# A nanobody against an AsnC family transcriptional regulator

Target, an AsnC family transcriptional regulator from Roseobacteraceae: MTTCVFIQIRCKPGTTYRVAEEIALKEIHSELHSTSGEYDLLMKLYVPSGEDVGKYINDRLLDIPEIERTLTTLTFKAF

Starting nanobody: QVKLQESGGGLVQPGGSLRLSCASSVPLSIFNNLGWYRQAPGKQRELVAGIDSGGVLKYADSVKGRFTISRDDAKNTVFLQMNSLTTEDTAVYYCNAIRIRNGERIRYWGQGTQVTVSS

Predicted structure:
Amino acid sequence: MTTCVFIQIRCKPGTTYRVAEEIALKEIHSELHSTSGEYDLLMKLYVPSGEDVGKYINDRLLDIPEIERTLTTLTFKAF
Amino acid sequence: QVKLQESGGGLVQPGGSLRLSCASSVPLSIFNNLGWYRQAPGKQRELVAGIDSGGVLKYADSVKGRFTISRDDAKNTVFLQMNSLTTEDTAVYYCNAIRIRNGERIRYWGQGTQVTVSS
């Protein structure tokens, strides 16, 4: 059983494609989109049951220093 | 408001040692991760060493056995002990902290300190 979360990612200016490539290499996302607005990428991923969501995400993004800020939105039910 | 300030960089011969310090303007306990990154000229910044809130350590393969990260919570200071240095360790070293609160993850950087290992 997994929890679906959406993560808005703000990157250091000029690094969005490089960050997206690093995320793809780590194979952590189910969807990854570039977006307009205050954030640069929107990532969908599934977190295994029993995991600390914040820690799970942080452990996987730690090696991508160009990520300046993320905002995680938990979901409860897909319709 | 969070400020990180590195010190202890300098010029050292191969085989030598340096100890880097990073002073935090806030208690270290608010951070979910503390760490050191480095960036050599023309290269991407890379993780060197990290410590999470549970005390779990992580090191880059290139520094394992030679570098040690530690923290002194009473002094709001993070350290990187660097031994057996080689010219490949020449880089600007950056202190890094990550705070996760209410679904928001924010990364903070120091200004960096230069380490130069010259033959």
């Amino acid at each position: 059983m997994t929890t679906c979360v959406f993560i808005q990612i703000r990157c250091k200016p000029g690094t969005t494609y490089r960050v997206a490539e690093e995320i793809a290499l780590k194979e952590i996302h189910s969807e990854l989109h570039s977006t307009s607005g205050e954030y640069d990428l929107l990532m969908k991923l599934y977190v295994p049951s029993g995991e600390d969501v914040g820690k799970y995400i942080n452990d996987r993004l730690l090696d991508i220093p160009e990520i300046e800020r993320t905002l995680t939105t938990l979901t409860f039910k897909a319709f | 408001q969070v400020k990180l300030q590195e010190s202890g960089g300098g010029l050292v011969q191969p085989g030598g040692s340096l100890r880097l310090s990073c002073a935090s303007s806030v208690p270290l306990s608010i951070f979910n991760n503390l760490g050191w990154y480095r960036q050599a000229p023309g290269k991407q910044r890379e993780l060197v060493a990290g410590i999470d809130s549970g005390g779990v350590l992580k090191y880059a393969d290139s520094v394992k056995g030679r570098f040690t990260i530690s923290r002194d919570d009473a002094k709001n200071t993070v350290f990187l002990q660097m031994n057996s240095l080689t010219t490949e360790d020449t880089a600007v070293y950056y202190c890094n902290a990550i705070r996760i609160r209410n679904g928001e993850r924010i990364r903070y950087w120091g200004q960096g300190t230069q380490v130069t290992v010259s033959s």

The site on the target includes a helix carrying G54, N58 and L61, a loop from L62 to I67, and a strand from E68 to L74. The binder's CDR3 lies along that strand, with G103, R105 and R107 making backbone hydrogen bonds to target T72, T70 and E68, respectively. Binder N33, in CDR1, hydrogen-bonds to target N58, while framework residues Y37 and W109 rest against target P65.

Numbering runs sequentially along each chain and follows no antibody scheme. All structures and binding changes here are computed, and none is measured in the lab. Each mutant is made from the current lead, initially the starting nanobody, and compared with it.

## CDR3 along the target strand

Is N102→F predicted to be a gain, a loss or a wash? A loss. In the binder's CDR3, N102 only grazes target L71, and phenylalanine finds no lasting contact at all. The ring may be left exposed to water with nothing to offset the cost, though the contacts say little. N102 stays.

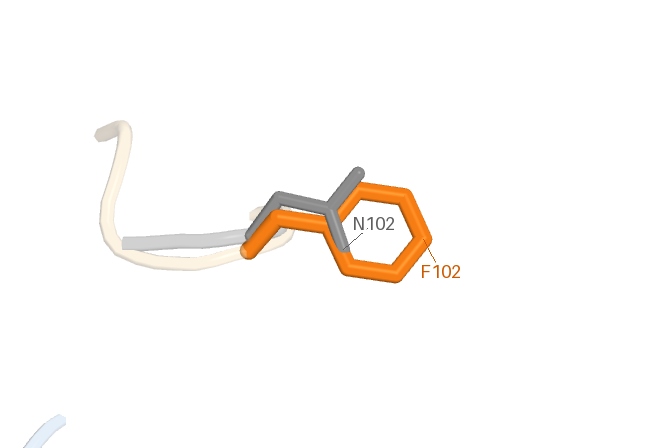
N102→F, with no target residue near enough to draw; close-ups show the old side chain in gray, the new one in orange and target residues in blue. These views use one predicted model apiece and draw its polar contacts as dashes; some don't hold up in repeat predictions, and the text doesn't count them.

Does the R105→Q mutant show enhanced predicted affinity over the current lead? No, it is greatly diminished. Binder R105 hydrogen-bonds to target N58 on the helix while its backbone pairs with T70 on the strand. Glutamine keeps the backbone pairing but loses the bond to N58, which suggests that this link between strand and helix matters.

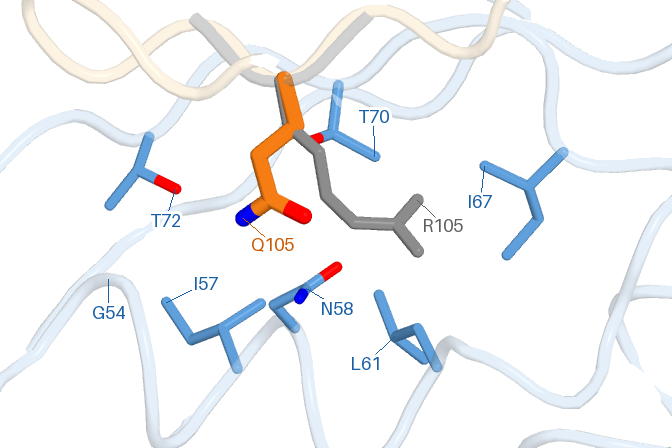
R105→Q, with target residues including N58, L61, I67 and T70.

Is the G103→L mutant worth pursuing for binding? Yes, it is predicted to bind better. Glycine offers only a backbone hydrogen bond to target T72. Leucine preserves that bond and lays a side chain against T72 and L74, probably burying nonpolar surface that glycine leaves uncovered. The gain comes even though binder Y37 loses its hydrogen bond to the target L62 backbone. This mutant becomes the current lead.

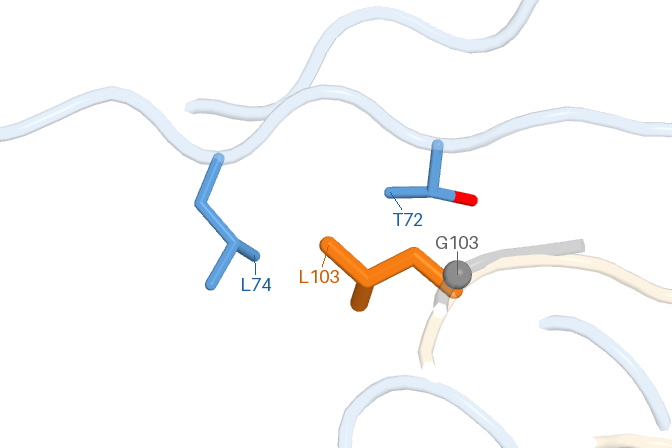
G103→L, with target T72 and L74.

Is R107→H expected to be beneficial, detrimental or neutral? Strongly detrimental. Binder R107 hydrogen-bonds to the backbone of target L62 and I67 and lies against P65 and E68. Histidine keeps the I67 bond and the backbone pairing with E68, but loses the L62 bond and the packing. Arginine's long side chain ends in several hydrogen-bond donors, well suited to a loop's backbone carbonyls, and a short ring probably cannot span them.

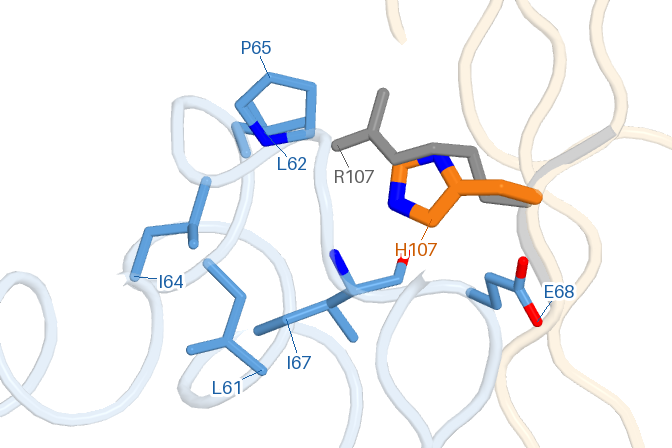
R107→H, with target residues including L62, P65, I67 and E68.

## The helix face and the patch at L74

Is the I100→Q mutant predicted to bind the target more or less avidly than the current lead? Far less avidly. In CDR3, I100 sits against target G54 and N58. Glutamine still touches G54 and even hydrogen-bonds to its backbone, but gives up the packing on N58. A glycine leaves a flat spot on a helix, and a compact nonpolar side chain seems to cover it better than a flexible amide does.

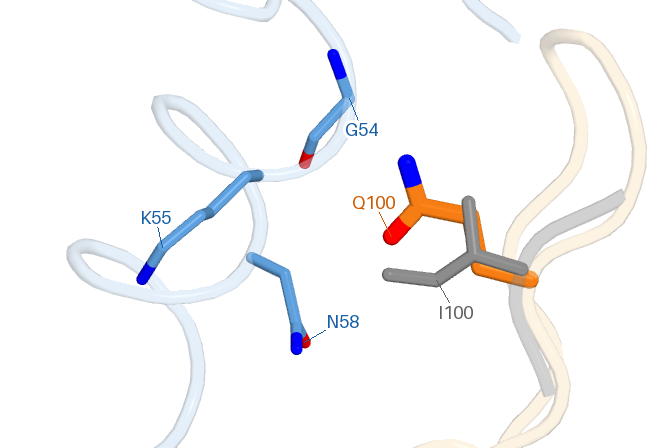
I100→Q, with target G54, K55 and N58.

Will the target be bound less tightly after L103→M? No, about as tightly, by prediction. Like leucine, methionine at binder position 103 covers target T72 and L74 and keeps the backbone bond to T72. Elsewhere, binder Y37 regains its bond to target L62 and binder I100 loses touch with G54, to no net effect. The current lead keeps leucine.

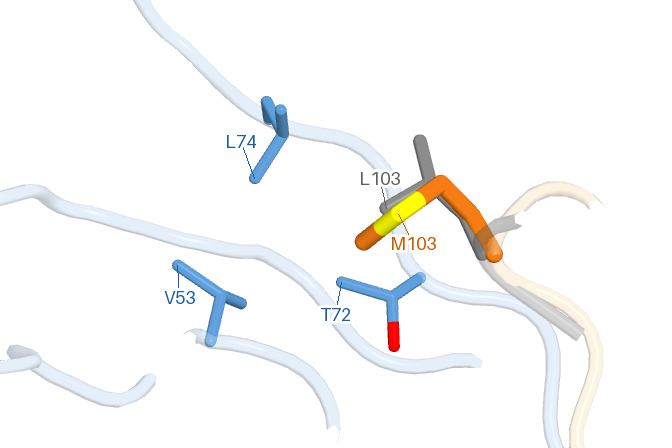
L103→M, with target V53, T72 and L74.

Does L103→F come out as a predicted gain, loss or wash? A wash. The ring makes the same contacts with target T72 and L74 as leucine, and the Y37 bond again returns without evident benefit. Since branched, linear and aromatic side chains fare alike, this patch appears to want nonpolar cover without being particular about shape. L103 is retained.

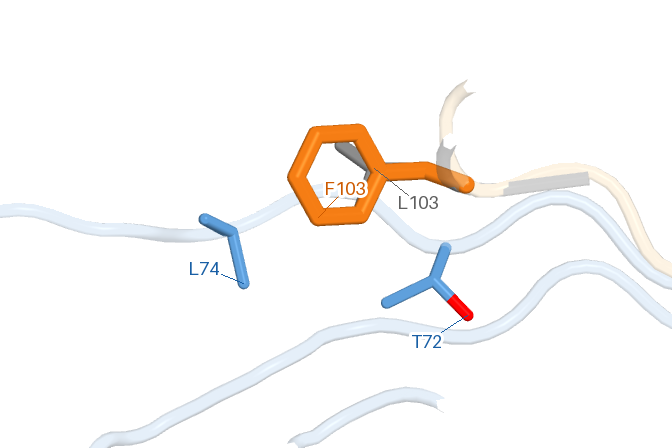
L103→F, with target T72 and L74.

## Between the helix, loop and strand

Is the R105→W mutant's computed affinity enhanced over that of the current lead? Yes, it is enhanced. Tryptophan keeps arginine's hydrogen bond and packing with target N58, along with the backbone pairing to T70, and adds packing against I67, E68, R69 and T70. Its indole combines an NH donor with a broad, flat face, so it plausibly fills the space between helix and strand while holding the polar link. Nearby, binder I98 now touches target L62, and binder R107 gains a bond to the I64 backbone. The current lead now carries G103→L + R105→W.

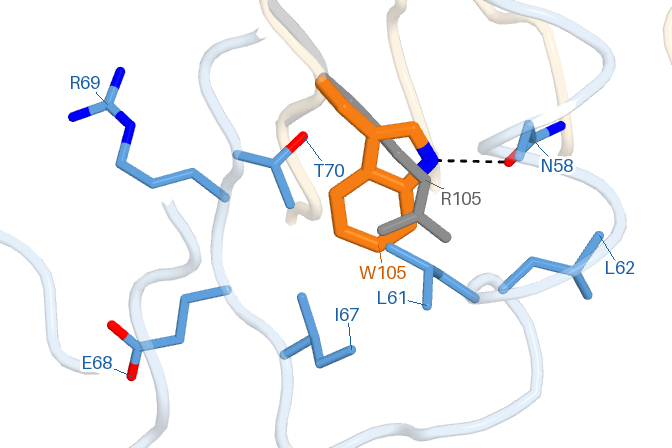
R105→W, with target residues including N58, I67, E68, R69 and T70.

Is the R107→Q mutant one to pursue for binding? No, it is predicted to bind much worse. In the current lead, binder R107 bonds to the backbone of target L62, I64 and I67. Glutamine still reaches I64 and I67, but loses L62 and the packing on P65 and E68, as histidine does. New contacts elsewhere, including a bond from binder W109 to the target P65 backbone, do not compensate. A polar tip alone seems insufficient without arginine's reach.

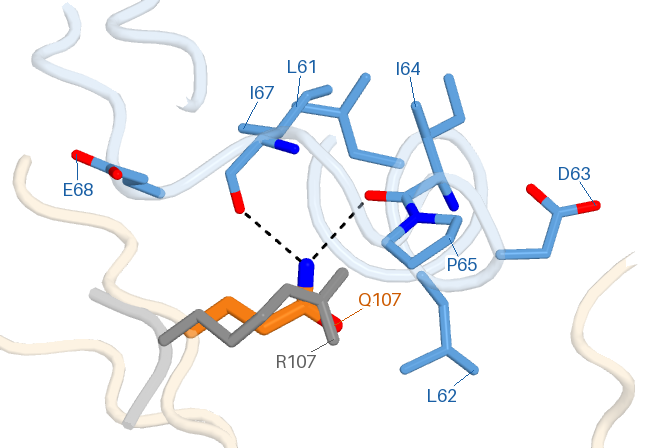
R107→Q, with target residues including L62, I64, P65, I67 and E68.

Which label fits the prediction for W105→M: beneficial, detrimental or neutral? Detrimental. Methionine touches target L62 and T70 and keeps the backbone pairing, but cannot donate a hydrogen bond to N58 and loses tryptophan's packing on N58, I67, E68 and R69. Binder N33 also lets go of N58, and binder I100 of G54. Hydrophobicity alone apparently does not satisfy this position, and the hold on the helix loosens.

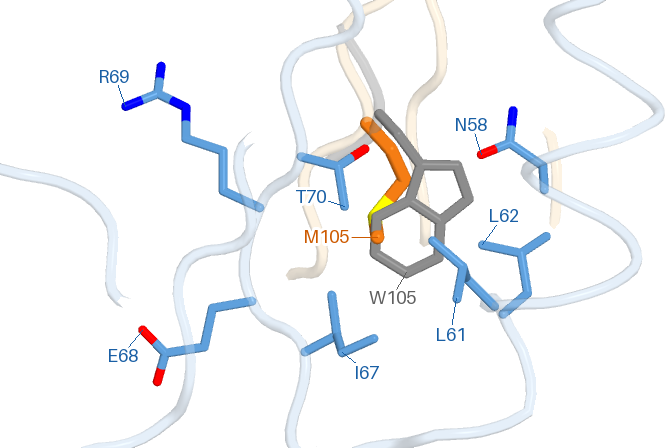
W105→M, with target residues including N58, L62, I67 and T70.

## CDR1 and CDR3 around N58

Should the N32→Y mutant be expected to bind more or less avidly than the current lead? Less avidly. Binder N32, in CDR1, only brushes target N58, whereas tyrosine presses against both K55 and N58. The contacts do not explain the loss, but they show that touching more of the target need not improve a design. N32 stays.

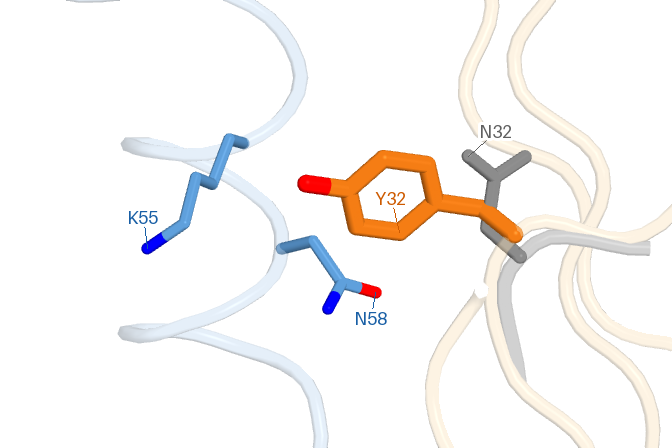
N32→Y, with target K55 and N58.

Is the target predicted to be held less tightly after I100→V? No, about equally tightly. Valine is a carbon shorter than isoleucine, yet still sits against target G54 and N58. Both are branched and nonpolar, which supports the idea that compact hydrophobic cover is what counts at binder position 100. With nothing gained, the current lead keeps isoleucine.

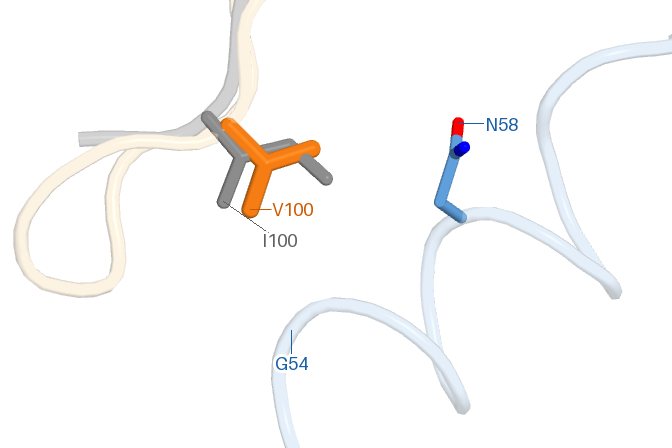
I100→V, with target G54 and N58.

Gain, loss or wash: what is predicted for W105→Y? A large loss. Tyrosine keeps the backbone pairing and much of the packing, against target N58, I67, R69 and T70. However, the hydrogen bond to N58 and the contact with E68 disappear, and binder I98 leaves target L62. The hydroxyl is presumably misplaced to stand in for the indole NH. Glutamine, methionine and tyrosine all miss the N58 bond and all fare worse, though the contacts do not explain why methionine suffers least.

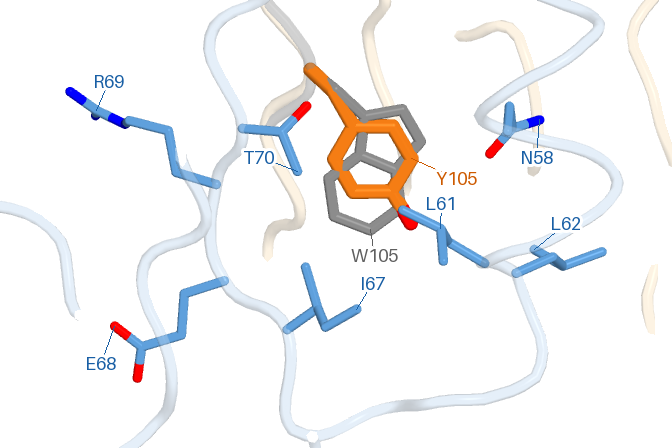
W105→Y, with target residues including N58, I67, E68, R69 and T70.

Does the N33→T mutant have enhanced modelled affinity over the current lead? No, it is diminished. At this CDR1 position, threonine hydrogen-bonds to target N58 as asparagine does and adds contact with L62, while binder R45 comes to rest on target P65. Nothing in these contacts accounts for the decline. The shorter, branched side chain may make a poorer bond, but that is conjecture.

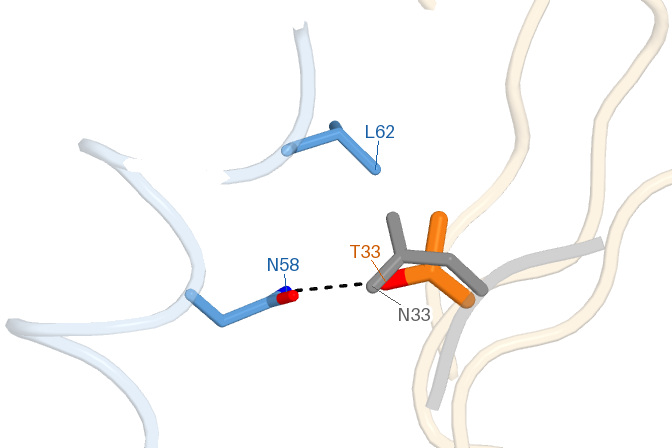
N33→T, with target N58 and L62.

Is the R107→F mutant worth taking forward for binding? No, its predicted binding is far worse. Phenylalanine lies against target N58, L62, I67 and E68 and keeps the backbone pairing with E68, but its ring cannot replace arginine's hydrogen bonds to the loop. The binder shifts on the target: its E104 finds target Y39, while its N33, Y37 and I100 lose contacts with N58, P65 and G54, respectively. Arginine's grip on the loop probably helps set the position of the whole nanobody.

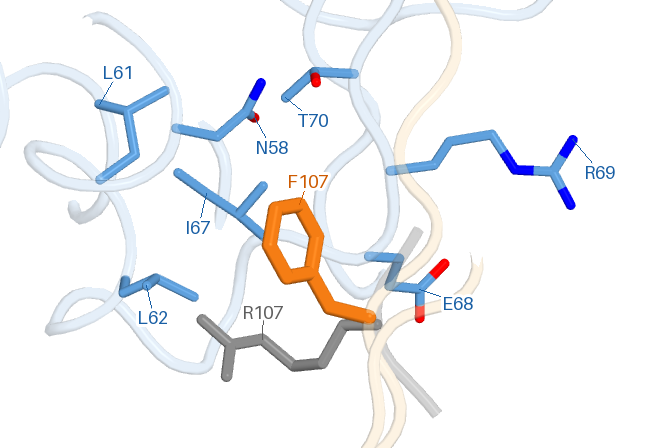
R107→F, with target residues including N58, L62, I67 and E68.

With W105 now in place, is I100→Q predicted to be beneficial, detrimental or neutral? Strongly detrimental, as before. Glutamine at binder position 100 touches target G54, this time without a hydrogen bond, and again loses the packing on N58. The same result in both backgrounds suggests that the preference for a nonpolar side chain belongs to this spot on the helix.

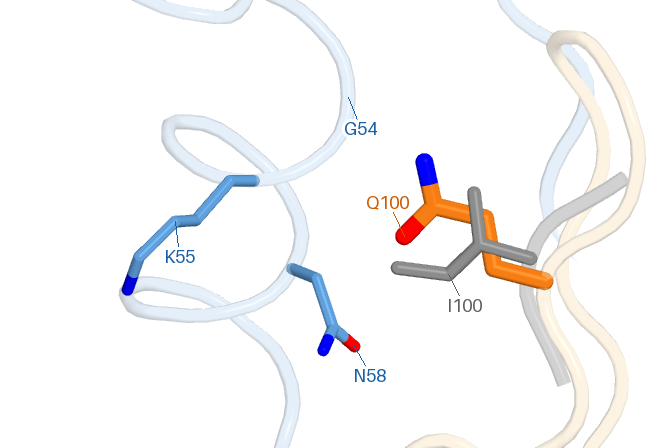
I100→Q in the W105 background, with target G54, K55 and N58.

## What the target wants from a binder

The best design carries G103→L + R105→W. It is predicted to bind far better than the starting nanobody, and its interface is modelled with confidence.

Final sequence: QVKLQESGGGLVQPGGSLRLSCASSVPLSIFNNLGWYRQAPGKQRELVAGIDSGGVLKYADSVKGRFTISRDDAKNTVFLQMNSLTTEDTAVYYCNAIRIRNLEWIRYWGQGTQVTVSS

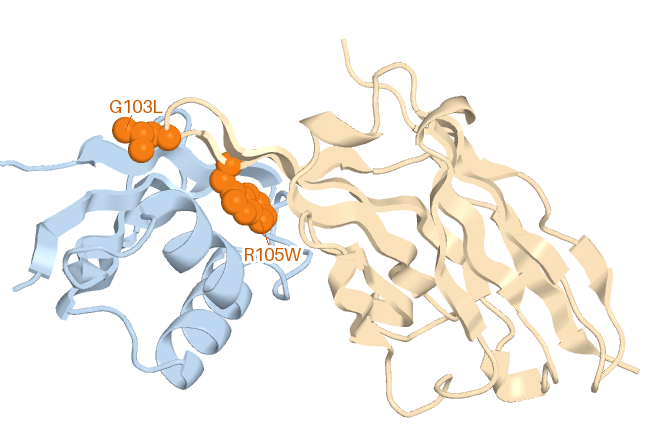
The final complex, with the target in pale blue, the binder in pale orange and the side chains that differ from the start as orange spheres.

The predictions favor a CDR3 that pairs its backbone with target E68, T70 and T72, supported by binder I98 on L62, I106 on R69, and Y37 and W109 on P65. Binder position 107 does best with arginine, which reaches the backbone of the target's loop. Position 105 favors a side chain that hydrogen-bonds to target N58, with tryptophan ahead of arginine, probably for its broader packing. Position 103 wants nonpolar cover for T72 and L74, from leucine, methionine or phenylalanine. Position 100 wants a compact hydrophobic residue, isoleucine or valine, over G54 and N58.

The predictions argue against histidine, glutamine or phenylalanine at 107, replacements at 105 that give up the N58 bond, and glutamine at 100. They also favor keeping the binder's asparagines over aromatic rings at 32 and 102 or threonine at 33.